The starting design was a 68-residue helical minibinder against the phage XkdN-like protein from Peptostreptococcaceae.

Target: MADVNITKNEEFEDIQNEDVQDGSKMTLEDFLASHTVENLTEEIVLNERLKDFKFKIGSMTKDELEKYQKLCVIRDKKGNVLKQDSMKFSELVIVNHLLYPNFKSQEFLQKLGVNTPAQGLSKVLKVGEITALSDRIMKFNGFDEDFEDIRAKAKN

Starting design: MDVDNMTDEEILAFASKYPNKNALKQIEGYLDLARDDKMSEETKKYFRQLAKEEYEEAKKEDEEAKKQ

The predicted pose of the binder on its target:
């Protein structure tokens, strides 16, 4: 079981260091400005079946997560809410926030013999692995609360 | 009209007239993501393609519903 560890580039206790009073200092502020959270990545091993492979996961904002929740509301043709498509939510998170492998890459999809990112995911990952990978991406990005609730939320 | 030559505003305007309101909500969501400046150009293209596919399906359903 792989641990998410994003503390390598975080020095948050150093932010309150009084040494930043010198105006010539190349400081924690300079470091943080060039290492913002949108550039954070992590390589993970998902499970025992895939122990020889590392997935590279990336950043995701709360705004993006909420927009995915909105997209995953299933409606009838008159627009009435029926349910949430939690698998589509997991697929959106993976397709757009997994840096390697890149399921938007036409070259990769051609190697898999499929036409769409969702088909690509189904070709190489079991259903539970799709859910687990999306949870790891959400956890890396600080959404470490009830993932099933996050996937099931309706957004109108 | 050929969806590949339509603006986002045209897609929404025509889609709002089709009876499939689920498709309209999906198109709105995809285009909202495609306009997000924080998204890469690859990701914006991905969401625009999804919007176009939803539009074509809704249009096809409308055309089939009008046949008697």
């Amino acid at each position: 079981m792989a641990d998410v560890n994003i503390t390598k580039n975080e020095e948050f206790e150093d932010i309150q260091n009084e040494d930043v009073q010198d105006g010539s200092k190349m400081t924690l502020e300079d470091f943080l400005a060039s290492h913002t959270v949108e550039n954070l990545t992590e390589e993970i091993v998902l499970n025992e079946r895939l122990k020889d492979f590392k997935f590279k996961i990336g950043s995701m904002t709360k705004d993006e997560l909420e927009k995915y929740q909105k997209l995953c509301v299933i409606r009838d043709k008159k627009g009435n809410v029926l349910k949430q498509d939690s698998m589509k939510f997991s697929e959106l998170v993976i397709v757009n926030h997994l840096l390697y492998p890149n399921f938007k890459s036409q070259e990769f999809l051609q190697k898999l013999g499929v036409n769409t990112p969702a088909q690509g995911l189904s070709k190489v990952l079991k259903v539970g692995e799709i859910t687990a990978l999306s949870d790891r991406i959400m956890k890396f990005n600080g959404f470490d609360e009830d993932f099933e609730d996050i996937r099931a939320k309706a957004k109108n | 009209m050929d969806v590949d030559n339509m603006t986002d505003e045209e897609i929404l305007a025509f889609a709002s007239k089709y009876p499939n309101k689920n498709a309209l909500k999906q198109i709105e969501g995809y285009l909202d993501l495609a306009r997000d400046d924080k998204m890469s150009e690859e990701t914006k293209k991905y969401f625009r393609q999804l919007a176009k596919e939803e539009y074509e399906e809704a249009k096809k359903e409308d055309e089939e519903a009008k046949k008697q």

The binder met the target mainly through its second and third helices. On helix 2, Tyr30 and Leu33 lay against target Leu71, with Leu33 also reaching target Lys67 and Tyr68. On helix 3, Tyr46 and Phe47 covered target Leu92 and Asn96, and Glu42 hydrogen-bonded to target Asn102. Binding was never measured; every structure and outcome here is a model's prediction.

Trial 1 made the swaps K25E and Q26K, and predicted binding was much stronger. In helix 2, Lys25 had rested against target Arg75, a like charge, whereas Glu25 formed a salt bridge with it. Lys26 exchanged the glutamine's hydrogen bonds to target Lys88 and the Leu71 backbone for one to the backbone of target Val73. Elsewhere, binder Lys21 lost its contacts. The charge reversal plausibly helped, but neither swap was tested alone. Both were carried forward.

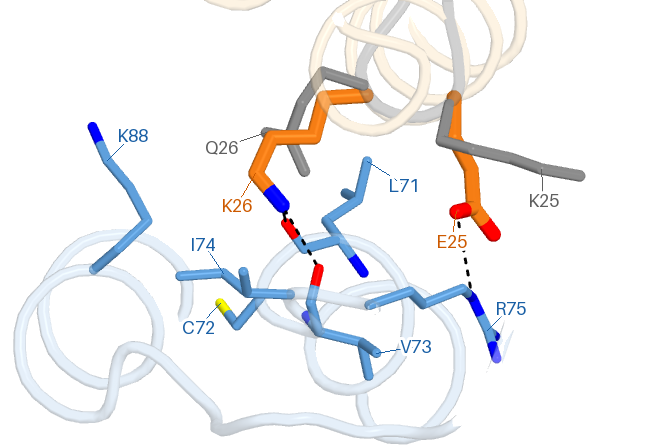
Q26K and K25E near target Leu71, Val73, Arg75 and Lys88, with old side chains gray, new ones orange and target residues blue. Here and below, any dashes link polar atoms that lie close in one sampled model; some don't hold up in repeat predictions, and the text doesn't count them.

Trial 2 added G29I and T43N, and predicted affinity rose again. Gly29 in helix 2 had only grazed target Leu71, while isoleucine settled against target Lys67, Lys70 and Leu71, whose aliphatic portions suit a hydrophobic partner. In helix 3, Asn43 turned marginal contacts into hydrogen bonds with target Lys104 and the backbone of target Asn96. The pose also shifted, and credit could not be divided. This variant, carrying all four swaps, became the best design so far.

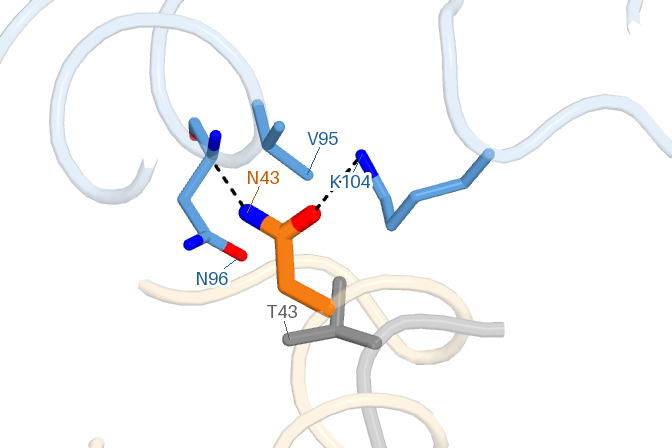
T43N beside target Val95, Asn96 and Lys104.

With L33N and Y46F in trial 3, the design was far less likely to bind, by the model, and could not be placed reliably. Leu33 had lain against target Glu64, Lys67 and Tyr68, and Tyr46 against target Val95, Asn96, Lys104 and Pro117. Losing either the hydrophobic leucine or the tyrosine hydroxyl may have been responsible.

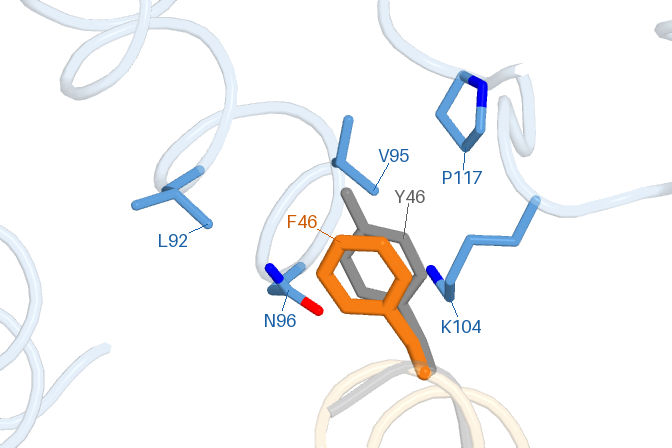
Y46F overlaid on the earlier pose, with target Leu92, Val95, Asn96, Lys104 and Pro117.

Trial 4, M39Y with E42H, was predicted to be severely damaging. Met39, in the loop between the contact helices, had touched target Glu64 and His97, while Glu42 engaged target Asn102 and Lys104. No dependable pose emerged, so excess bulk and a lost negative charge remained only possible causes.

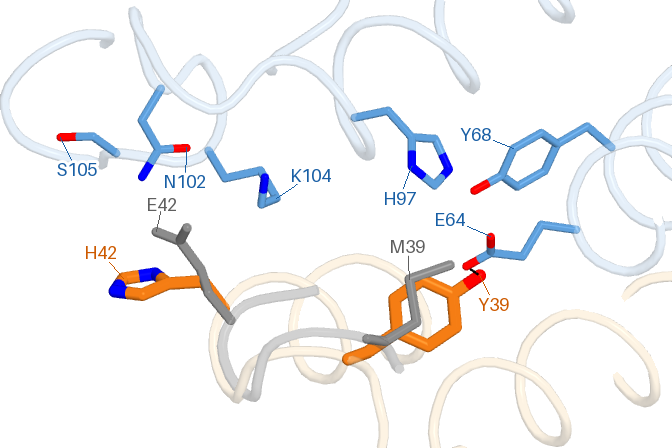
E42H and M39Y near target Glu64, His97, Asn102 and Lys104.

In trial 5, I29R and E42D lowered predicted affinity sharply. Arg29 still touched target Leu71 but brought a positive charge close to target Lys70. The shorter Asp42 stayed against target Lys104 and lost the hydrogen bond to target Asn102. New salt bridges from binder Asp32 and Asp36 to target Lys67 evidently did not compensate.

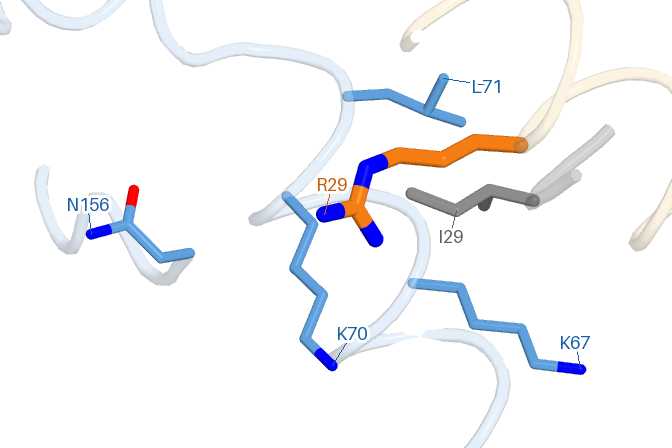
I29R beside target Lys67, Lys70 and Leu71.

Trial 6 combined E42Q and F47W, and predicted binding was much weaker. Gln42 left target Asn102 and Lys104 and merely brushed target Gln106, suggesting that the charge mattered. Phe47 had contacted target Tyr68 and Asn96, whereas the larger tryptophan lay on target Leu92.

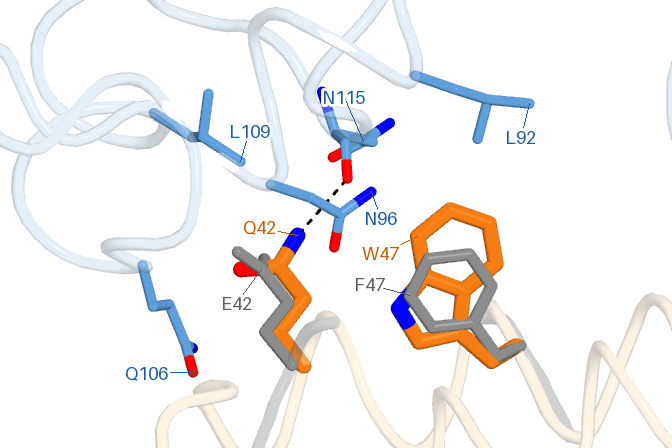
E42Q and F47W with target Leu92, Asn96 and Gln106, the old binder overlaid on the new pose.

F14E and M39E followed in trial 7, and predicted affinity fell. Position 14, in helix 1, made no consistent target contact with either side chain, so contacts could not explain any part it played. Glu39 gave up the methionine's packing and faced target Glu64, probably repelling it.

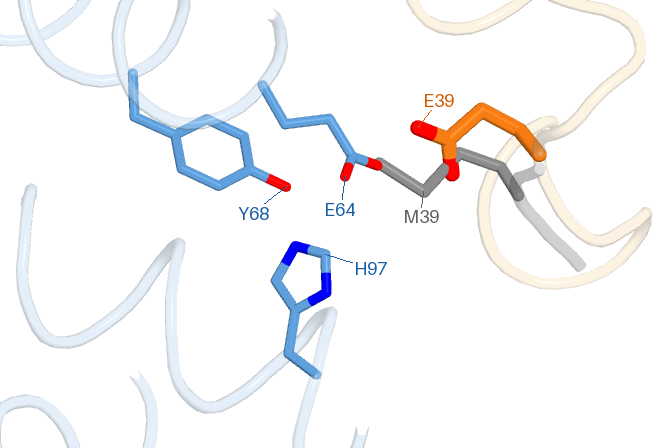
M39E near target Glu64, Tyr68 and His97.

Trial 8 paired N22D with L33F, both in helix 2, and was predicted to be highly damaging. Asp22 gained a salt bridge with target Arg75, and Phe33 touched the same target residues as the leucine. These contacts did not explain the loss.

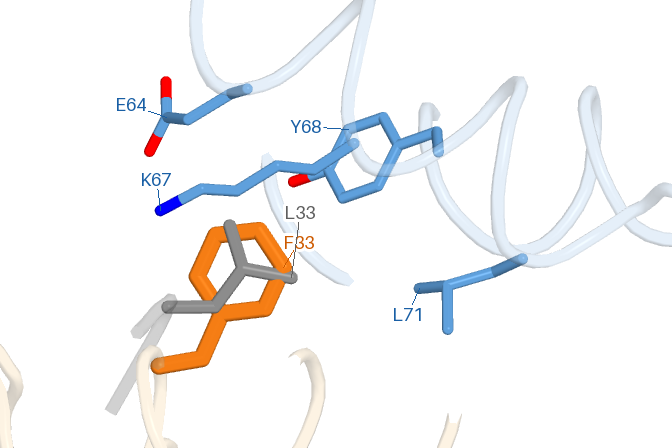
L33F against target Glu64, Lys67, Tyr68 and Leu71.

After I29G and N43D in trial 9, predicted binding was far weaker, and the pose was uncertain. Glycine removed the side chain that had covered target Leu71. Aspartate, unlike asparagine, has no side-chain hydrogen to donate, so it presumably could not keep the bond to the backbone of target Asn96.

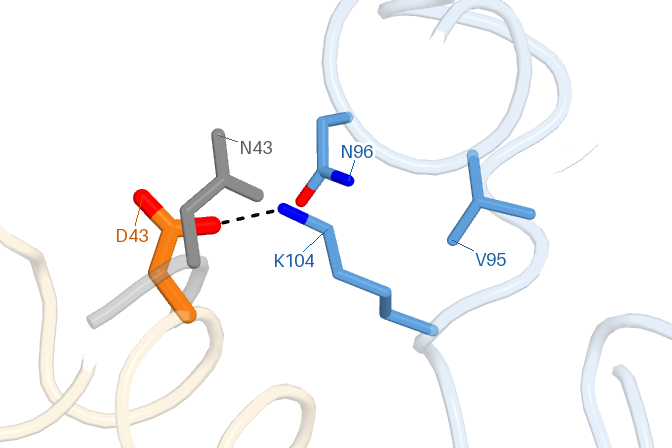
N43D beside target Val95, Asn96 and Lys104.

Trial 10 introduced I29W and F47Y, leaving the design much less likely to bind, by the model. Both swaps enlarged side chains already in contact, one at target Lys67, Lys70 and Leu71 and the other at target Tyr68 and Asn96. Crowding was conceivable, but there was no trustworthy pose to confirm it.

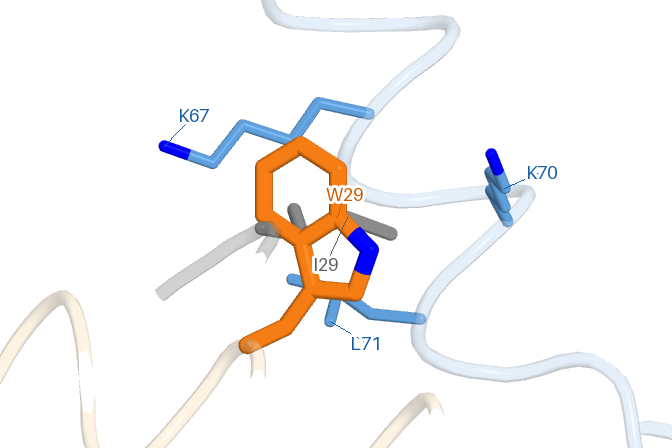
I29W near target Lys67, Lys70 and Leu71.

Trial 11 tested I29L and Y46F, and predicted affinity fell steeply. Although both swaps were conservative, the model found no convincing placement. Y46F had now accompanied that result twice, hinting that the hydroxyl mattered, although Tyr46 made no hydrogen bond to the target in the best design so far. The branching of Ile29 may also have counted.

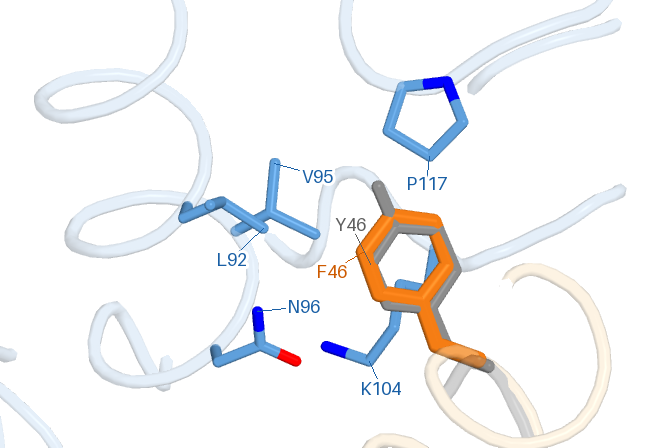
Y46F superimposed on the earlier pose, among target Val95, Asn96, Lys104 and Pro117.

The swaps of trial 12, K38D and N43D, were predicted to be very damaging. The binder's position was unresolved, as with N43D before. Lys38 in the loop had rested on target Glu38 and Thr61, so an aspartate there could have added repulsion to any loss at binder position 43.

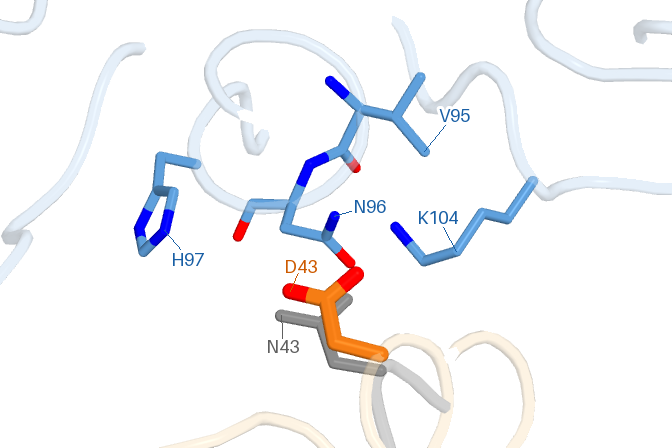
N43D overlaid on the earlier pose, with target Val95, Asn96, His97 and Lys104.

In trial 13, K26E and D36A made predicted binding much weaker. Glu26 replaced a like-charge approach to target Lys88 with a salt bridge, and Ala36 removed an acid beside target Glu64. However, Ala36 no longer touched the target steadily, binder Tyr30 lost its hydrogen bond to target Lys88, and binder Lys38 and Met39 lost some packing. Those losses may have outweighed the better charge pairing.

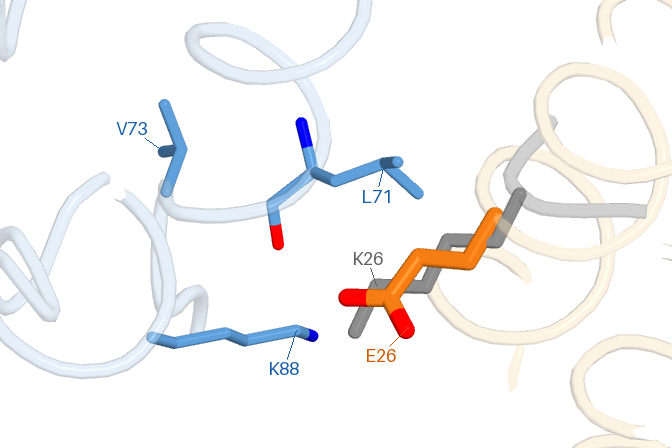
K26E near target Leu71, Val73 and Lys88.

Trial 14 brought D32Q and F47Y, and the design was less likely to bind, by the model. Gln32 in helix 2 gained contact with target Lys67, and Tyr47 added a hydrogen bond to target Tyr68 while retaining its packing. The cost perhaps lay in the binder's loop, where Asp36 left target Glu64 and Lys38 left target Thr61.

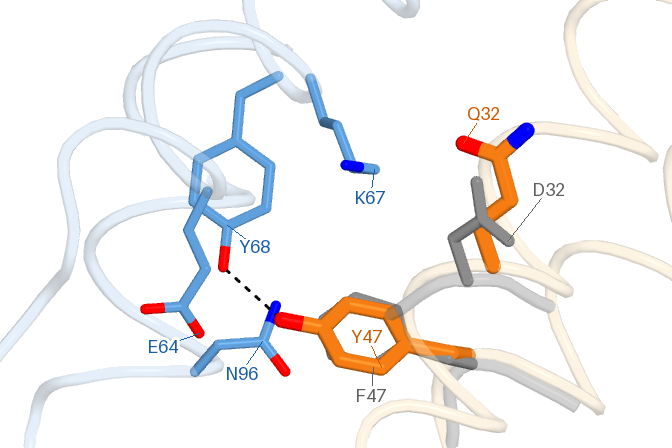
F47Y and D32Q with target Glu64, Lys67, Tyr68 and Asn96.

With Y30S and N43E in trial 15, predicted affinity dropped. The small Ser30 scarcely reached target Leu71 and lacked the tyrosine's hydrogen bond to target Lys88. Glu43 touched target Lys104 but made none of the asparagine's hydrogen bonds. Either loss could have contributed.

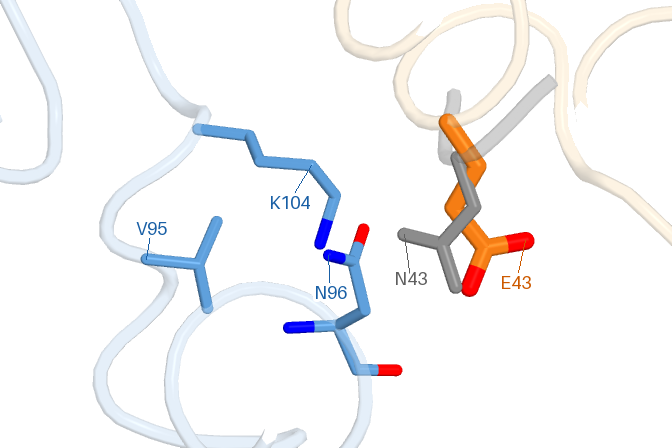
N43E beside target Val95, Asn96 and Lys104.

Trial 16 made I29A and Y30H, and predicted binding was far weaker. The model gave no reliable arrangement. Both original side chains had covered target Leu71, which a short alanine and a more polar histidine would probably do less well.

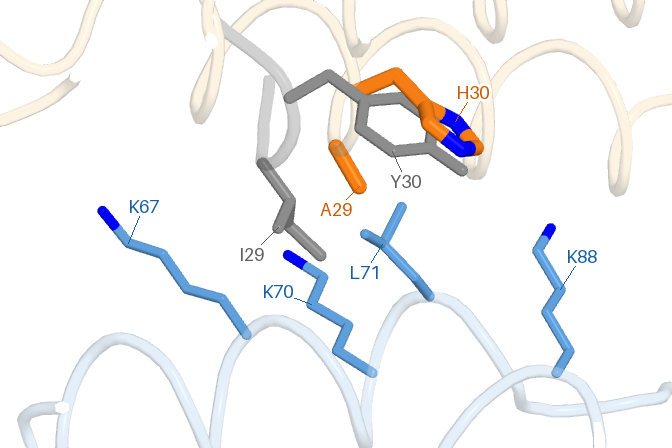
I29A and Y30H near target Lys67, Lys70, Leu71 and Lys88.

The best design overall came from trial 2 and carried K25E, Q26K, G29I and T43N. Its interface was modelled with confidence, and its predicted binding was much stronger than that of the starting design.

Final design: MDVDNMTDEEILAFASKYPNKNALEKIEIYLDLARDDKMSEENKKYFRQLAKEEYEEAKKEDEEAKKQ

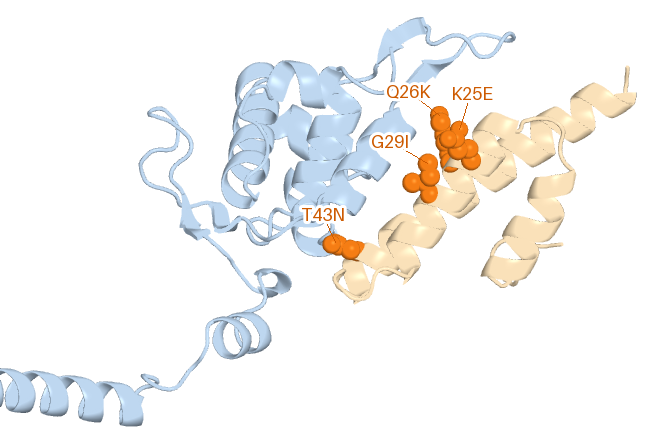
The final complex, with the target pale blue, the binder pale orange and side chains that differ from the start as orange spheres.

On helix 2, the predictions favored aliphatic Ile29 and Leu33 along the target helix spanning Glu64 to Leu71, and Tyr30 with its ring on target Leu71 and a hydrogen bond to target Lys88. On helix 3, they favored a long acid at position 42 for target Asn102 and Lys104, an asparagine amide at 43 for the backbone of target Asn96, and aromatic Tyr46 and Phe47 around that same residue. In the loop, they preferred Lys38 by target Glu38 and Thr61, and uncharged Met39 by target Glu64 and His97.

Because swaps came in pairs, each preference was an inference. The predictions disfavored acids at binder positions 38, 39 and 43, every replacement tried for Ile29, Tyr30, Leu33 and Glu42, phenylalanine at 46, and larger rings at 47. They also disfavored variants that gained a salt bridge or hydrogen bond while giving up loop packing.